# Interface mutations in a nanobody against a nuclear transport factor 2 family protein

The target was a bacterial nuclear transport factor 2 family protein.

Target sequence: MRREEVATFAAQWAAAWNRADVEAVLAHFHDDIVFTSPTALAVAGTATVHGKPALRAYWRAALAGIGTLHFTVDRVLWDPASRELAIIYVSRVDGRVRRMSENLRFGEDGLIIAAEVFHGVAGED

Starting nanobody, numbered sequentially along the chain: QLQLVESGGGLVQAGGSMRLSCAASRNIAGFAVGWHRQAPGKQRELVAKINRAGTDYADSVKGRFTISRDNTKNTVYLQMNSLKVEDTAVYYCAAWLPFFNLTYWGQGTQVTVSS

Folding the sequences together gives this model.
Amino acid sequence: MRREEVATFAAQWAAAWNRADVEAVLAHFHDDIVFTSPTALAVAGTATVHGKPALRAYWRAALAGIGTLHFTVDRVLWDPASRELAIIYVSRVDGRVRRMSENLRFGEDGLIIAAEVFHGVAGED
Amino acid sequence: QLQLVESGGGLVQAGGSMRLSCAASRNIAGFAVGWHRQAPGKQRELVAKINRAGTDYADSVKGRFTISRDNTKNTVYLQMNSLKVEDTAVYYCAAWLPFFNLTYWGQGTQVTVSS
């Protein structure tokens, strides 16, 4: 993927989330996707999700409980050799603001085969 | 947006039982849920939780308390049996969403265990 294509992808990714359009987000994912979201507390458990159907269900269930969501892309970091993209963004969910990174690895077919979410330090809401 | 409202607290004799309820204003099926408590002069502590990995309990309540949820009613429960004076605290419902690193708290309900 060229640099301009990566920036366009990040903008489309944020726009899809801002519409709560889970299918638009998933359209770029491989069926065998491994999605990891960190759990900051030992008692919170793992957020690793295997496969597109499980990820769809997970994201839809999460969105059902929140009132507002807005992602604003800050910048992207792209390594064409490893096909890894980091989307650095600001997440605003129900008034709480956090800096985040969505780290994506693309397979040779251009589909996302691994994704991991990193959470930045957040202030109190 | 998401609001959590606890109910079911009150006065109970030691050895007795009580069930707390937590009603959510939105669908929380995708959330991890739990109960915390805060005794006078102490820090808030986790009592019980349900997440993707299952249920877990603080050592001090294991075997006596049971957390459960009814996703059709958007409600979380804490069944408290064999209550002790040490269980006296304000009990708070919590719901959190690890994907977004978000936590929501209720206002709390008082549980007082008399000897």

All structures and binding outcomes described here came from computation, not from experimental measurement.

## Loop contacts around target Tyr58

The first mutant was Gly30Ala+Arg52Gly+Ala53Thr. In the starting template, Gly30 grazed target Ala61 and Ala62, Arg52 lay against target Tyr58, and Ala53 had no steady contact. In simulations of the complex, the mutant was predicted to bind less favorably than the template. It could not be placed reliably, so contacts did not explain the loss.

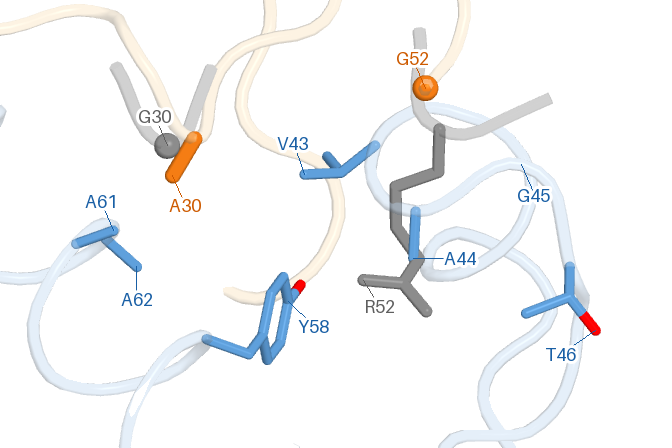
Arg52Gly and Gly30Ala near target Tyr58, Ala61 and Ala62, with old side chains gray, new ones orange and target residues blue. Here and below, any dashes link polar atoms that lie close in one sampled model; a bond that most other predictions lack is treated as absent in the text.

Phe99Gly+Tyr104Phe changed two CDR3 residues. Phe99 sat among target Trp17, Phe35, Tyr58, Trp59 and Val117, while Tyr104 hydrogen-bonded to target Asp94. Introducing the pair was predicted to lower binding. No dependable pose emerged; emptying a hydrophobic pocket and removing a hydroxyl could both have contributed.

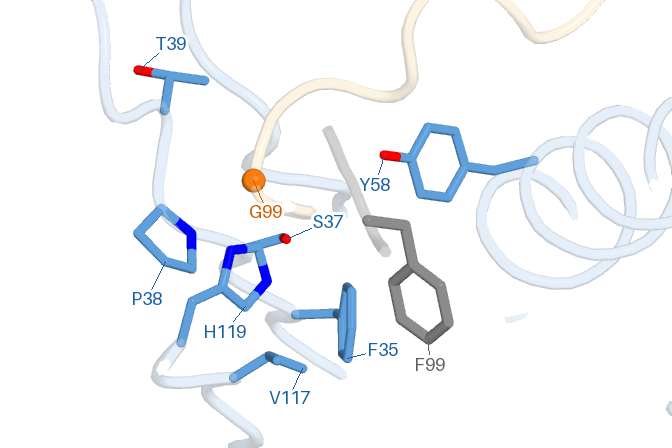
Phe99Gly overlaid on the template's pose, with target Phe35, Tyr58 and Val117.

Gly30Ala+Asn51Tyr+Asp56Tyr replaced the glycine near target Ala61, an asparagine bonded to the backbone of target Ala44, and an aspartate with no steady partner. With these in place, the modelled binder outperformed the template and replaced it. Ala30 now rested on target Ala61 and Ala62, Tyr51 lay on target Ala44, and Tyr56 made no steady contact. Closer packing probably helped, although the three mutations were not separated here.

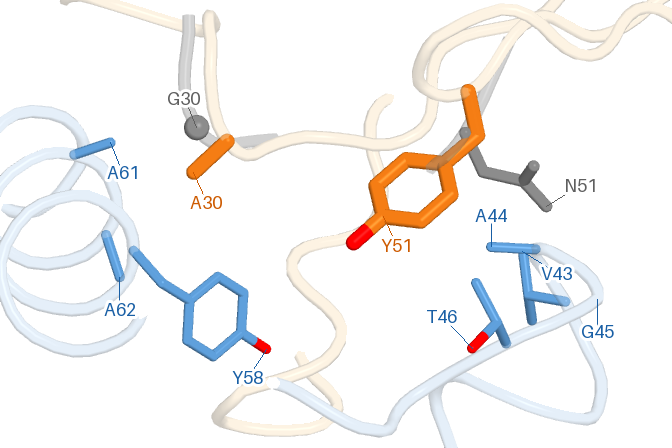
Asn51Tyr and Gly30Ala with target Ala44, Ala61 and Ala62.

Phe31His+Lys49Phe altered a ring resting on target Gly65 and a lysine hydrogen-bonded to the backbone of target Val43. Against the template, predicted binding was far weaker. The mutant had no reliable pose, leaving both the more polar ring at 31 and the lost donor at 49 as possible causes.

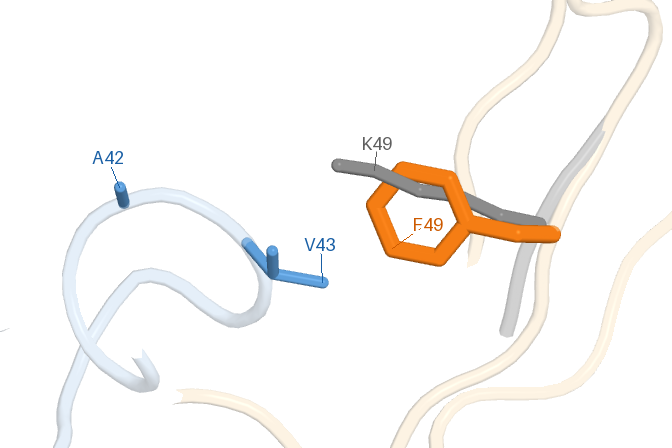
Lys49Phe overlaid on the template's pose, with target Ala42 and Val43.

## CDR3 along the target's pocket and strands

Phe99Leu replaced the ring that contacted target Trp17, Phe35, Tyr58, Trp59 and Ala62. This mutant was predicted to bind more favorably, and it became the template. Leu99 kept all of these contacts except Trp17, and its backbone hydrogen bond moved from target Tyr58 to His119. Together with the earlier glycine mutant, this suggested that the pocket favored a hydrophobic side chain but accommodated leucine more easily than a rigid ring.

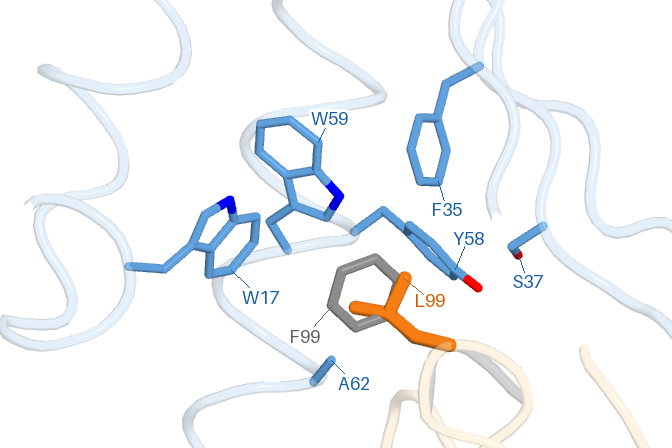
Phe99Leu among target Trp17, Phe35, Tyr58 and Trp59.

Leu97Asn put an amide where leucine had leaned on target Ala62. The change lowered predicted binding. Asn97 hydrogen-bonded to that alanine's backbone, while binder Ala30 lost contact with it. The new bond probably did not repay the lost nonpolar packing and the cost of stripping water from the amide.

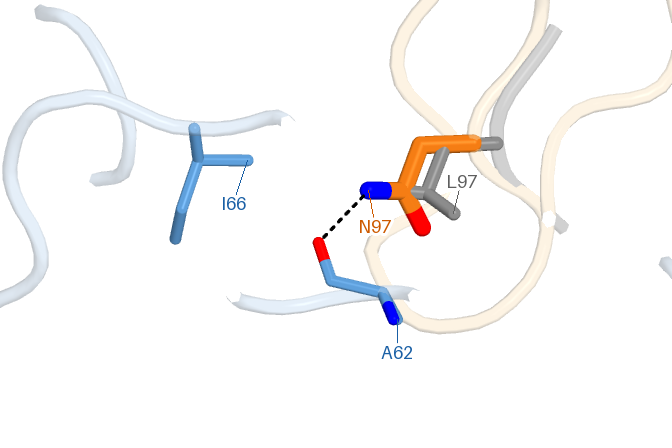
Leu97Asn beside target Ala62 and Ile66.

Leu102Val+Thr103Asp changed a leucine lying on target Val93 and Arg96 and a threonine whose backbone bonded to the same arginine. With both in place, the binder far outperformed the template in the predictions and was carried forward. Val102 retained the leucine's partners, and Asp103 kept the backbone bond while adding a salt bridge to target Arg96. The charge pair was the likeliest explanation, but neither mutation was tested alone.

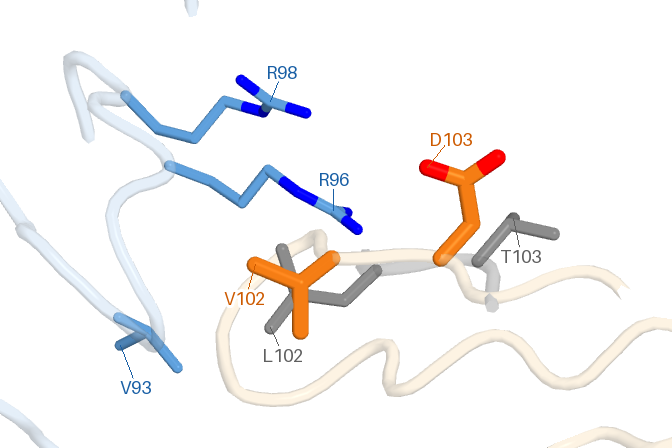
Leu102Val and Thr103Asp with target Val93, Arg96 and Arg98.

## The rim around the pocket

Arg26Tyr replaced a CDR1 arginine that lay across target Gly65 and Ile66 and hydrogen-bonded to the latter's backbone. Relative to the template, the mutant was predicted to bind far more weakly. Tyr26 settled on target Ala64 and Gly65 without that bond, and binder Asn27 lost target Ala61 and Ala64. A long, flexible donor apparently suited this helix end better than a ring.

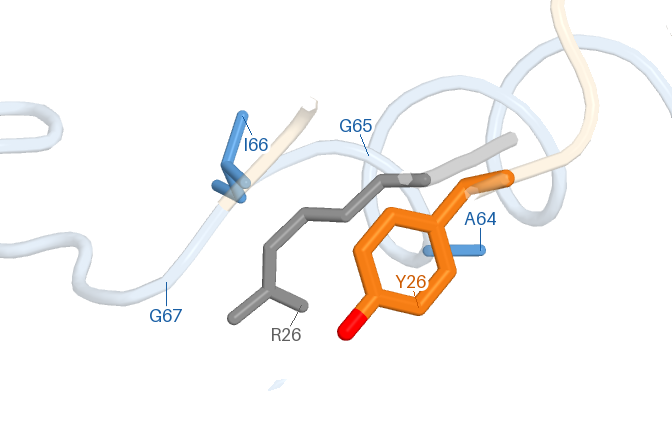
Arg26Tyr with target Ala64, Gly65 and Ile66.

Lys49Glu+Leu97Tyr changed a lysine that now only brushed target Ala40 and the leucine on target Ala62. Computed binding was far less favorable. Glu49 nevertheless hydrogen-bonded to the backbone of target Leu41, Ala42 and Val43. Tyr97 contacted target Tyr58 and Ala62, both of which binder Ala30 lost. The larger ring may have displaced CDR1, and burying a carboxylate may have cost more than its bonds returned.

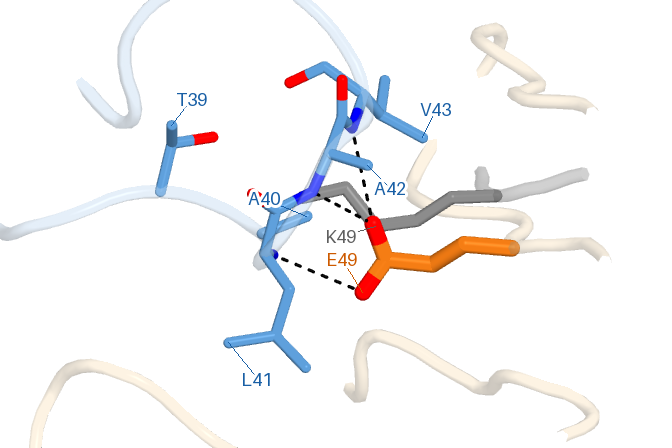
Lys49Glu beside the target loop from Thr39 to Val43.

Tyr56Asn+Trp96Lys removed two aromatics: Tyr56 skimmed target Ala42 and Val43, while Trp96 covered target Pro38, Thr39 and His119. Introducing the pair sharply lowered computed binding. Asn56 had no steady partner, and Lys96 scarcely reached target Thr39. A thin, charged chain was probably a poor substitute for the broad indole, though the two mutations were not separated.

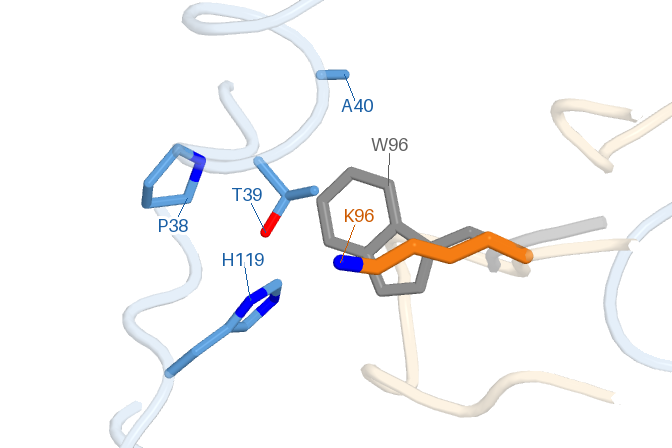
Trp96Lys with target Pro38, Thr39 and His119.

Pro98Ala+Asn101Tyr altered a proline whose backbone bonded to target His119 and an asparagine set against target Arg98, Met100 and His119. The resulting binder was predicted to underperform the template by a wide margin. Ala98 kept its backbone bond, but Tyr101 lost both the backbone bond to target Arg98 and the contact with target Met100. A looser loop, added bulk, or both could have been responsible.

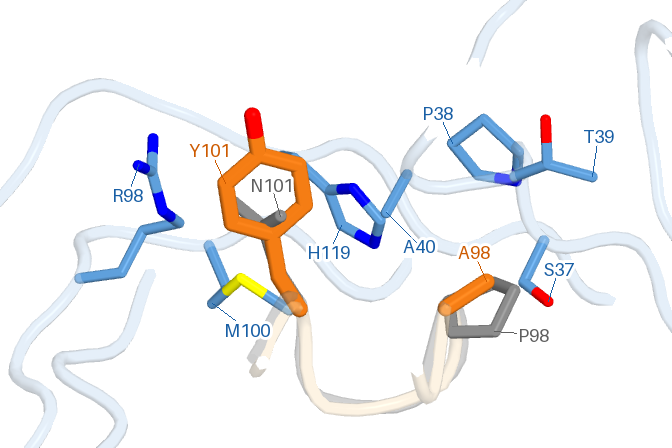
Asn101Tyr and Pro98Ala with target Thr39, Arg98, Met100 and His119.

## CDR2 and the target loop around Thr46

In Val33Leu+Arg52Asn+Gly54Lys, the original valine had no steady contact, the arginine bonded to the backbone of target Thr46 and Thr48, and the glycine grazed target Val43 and Thr46. Compared with the template, predicted binding was far weaker. Neither Leu33 nor Asn52 engaged the target, and Lys54 only brushed target Leu41. Asparagine was probably too short to replace the arginine's bonds, although the other mutations may have contributed.

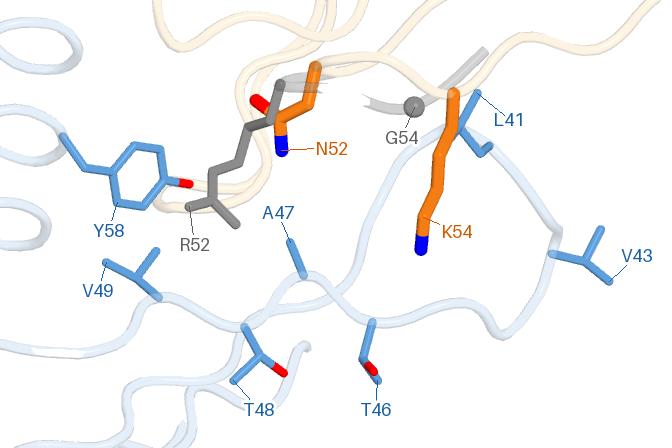
Arg52Asn and Gly54Lys with target Leu41, Thr46 and Thr48.

Tyr51Val+Pro98Ser changed the proline beside target His119 and a tyrosine that now rested on target Thr46 and hydrogen-bonded to target Tyr58. In simulations, the mutant was predicted to bind less favorably. Val51 touched target Thr39, and Ser98 added hydrogen bonds to target Ser37 and Pro38. Binder Arg52, however, lost its bonds to the target backbone, suggesting that losses in CDR2 outweighed the new contacts.

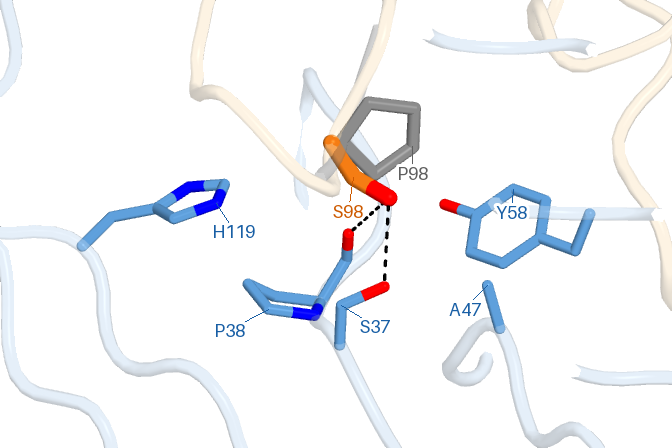
Pro98Ser with target Ser37, Pro38 and His119.

Tyr51Asn restored the starting residue in place of the tyrosine spanning target Thr46 and Tyr58. This single mutation greatly lowered predicted binding. Asn51 made no steady contact, and binder Arg52 again lost its bonds to target Thr46 and Thr48. The tyrosine thus appeared both to bridge two parts of the target and to position its neighbor.

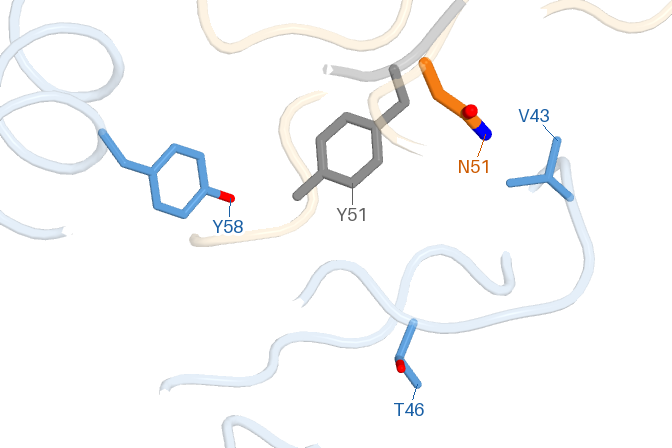
Tyr51Asn with target Val43, Thr46 and Tyr58.

Gly54Val added a branched side chain where glycine lightly touched target Val43 and Thr46. With it in place, the modelled binder underperformed the template. Val54 reached target Ala44, but target Thr46 lost its packing with binder Tyr51 and its bond to binder Arg52. Glycine's small size or backbone freedom probably let the loop sit closer.

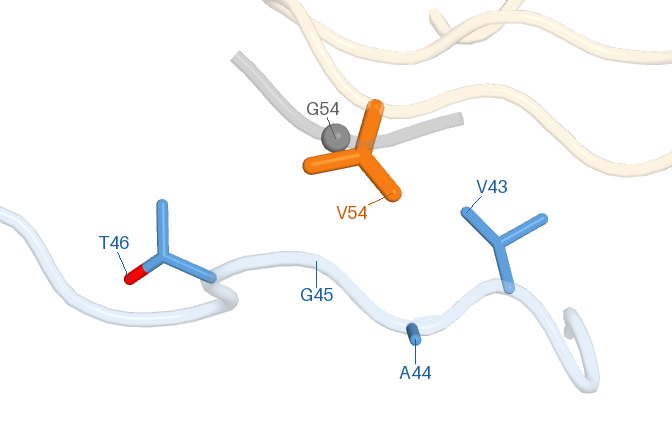
Gly54Val beside target Val43, Ala44 and Thr46.

## The target helix around Ala62

Gly54Asp+Leu97Gln+Phe100Tyr added polarity at the glycine near target Thr46, the leucine on target Ala62, and a ring enclosed by target Trp17, Ala62, Leu63, Ile66, Leu69, Phe71 and Val93. Versus the template, the mutant was predicted to bind far more weakly. No trustworthy pose was obtained. A hydroxyl in so nonpolar a pocket was a plausible penalty, but its share was unknown.

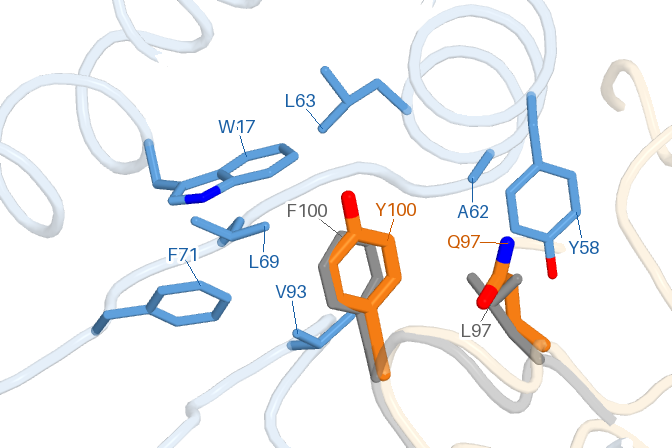
Phe100Tyr and Leu97Gln with target Trp17, Ala62, Leu69 and Phe71.

Asn27Trp+Leu97Phe+Pro98Trp enlarged an asparagine on target Ala61 and Ala64, the leucine on target Ala62, and the proline bonded to target His119. Modelled binding was far less favorable than the template's. The mutant's placement was uncertain, so crowding by the new rings remained only a likely explanation.

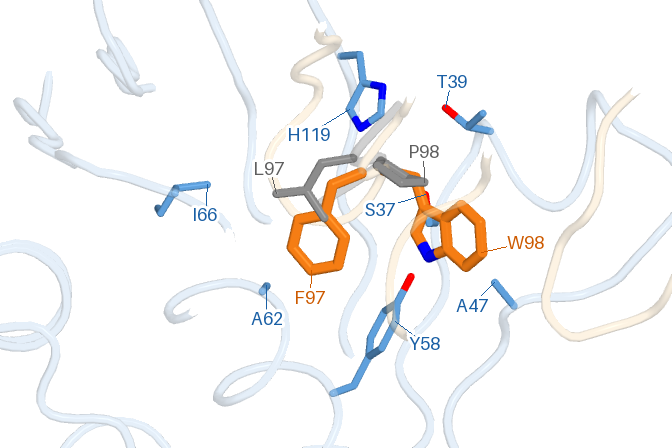
Pro98Trp and Leu97Phe with target Tyr58, Ala62 and His119.

## The interface as a whole

The best design carried Gly30Ala+Asn51Tyr+Asp56Tyr+Phe99Leu+Leu102Val+Thr103Asp. Its interface was modelled with confidence, and its predicted binding was far better than that of the starting nanobody.

Final sequence: QLQLVESGGGLVQAGGSMRLSCAASRNIAAFAVGWHRQAPGKQRELVAKIYRAGTYYADSVKGRFTISRDNTKNTVYLQMNSLKVEDTAVYYCAAWLPLFNVDYWGQGTQVTVSS

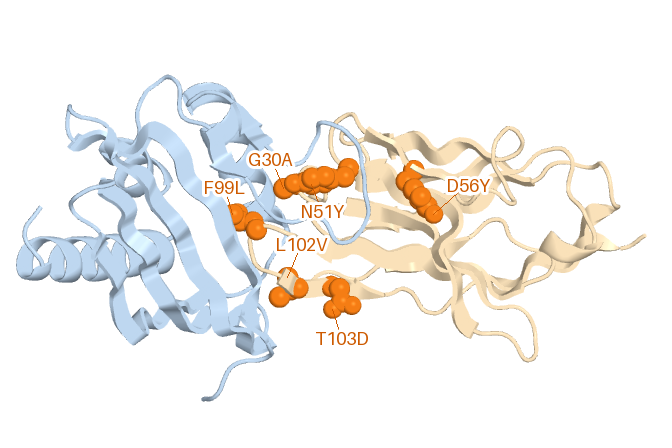
The final complex, with the target pale blue, the binder pale orange and side chains that differ from the start as orange spheres.

The predictions favored a hydrophobic CDR3 core, with Leu99 against target Phe35, Tyr58 and Trp59, Phe100 in the adjoining nonpolar pocket, and Leu97 on target Ala62. Around it, they favored a broad ring at 96, proline at 98, a compact asparagine at 101, and Val102 together with an acidic Asp103 facing target Arg96. In the other loops, they favored Tyr51 reaching target Thr46 and Tyr58, long arginine donors at 26 and 52 bonding to the target backbone, and small residues at 30 and 54.

Single mutations supported the preferences at binder positions 26, 51, 54, 97 and 99; the rest relied on combined mutations and modelled contacts. The predictions argued against emptying the core or making it polar, adding rings at 97, 98 or 101, enlarging Gly54, and shortening Tyr51 or Arg52. Extra hydrogen bonds did not improve predicted binding in mutants that also disturbed the fit of binder Ala30 or Arg52.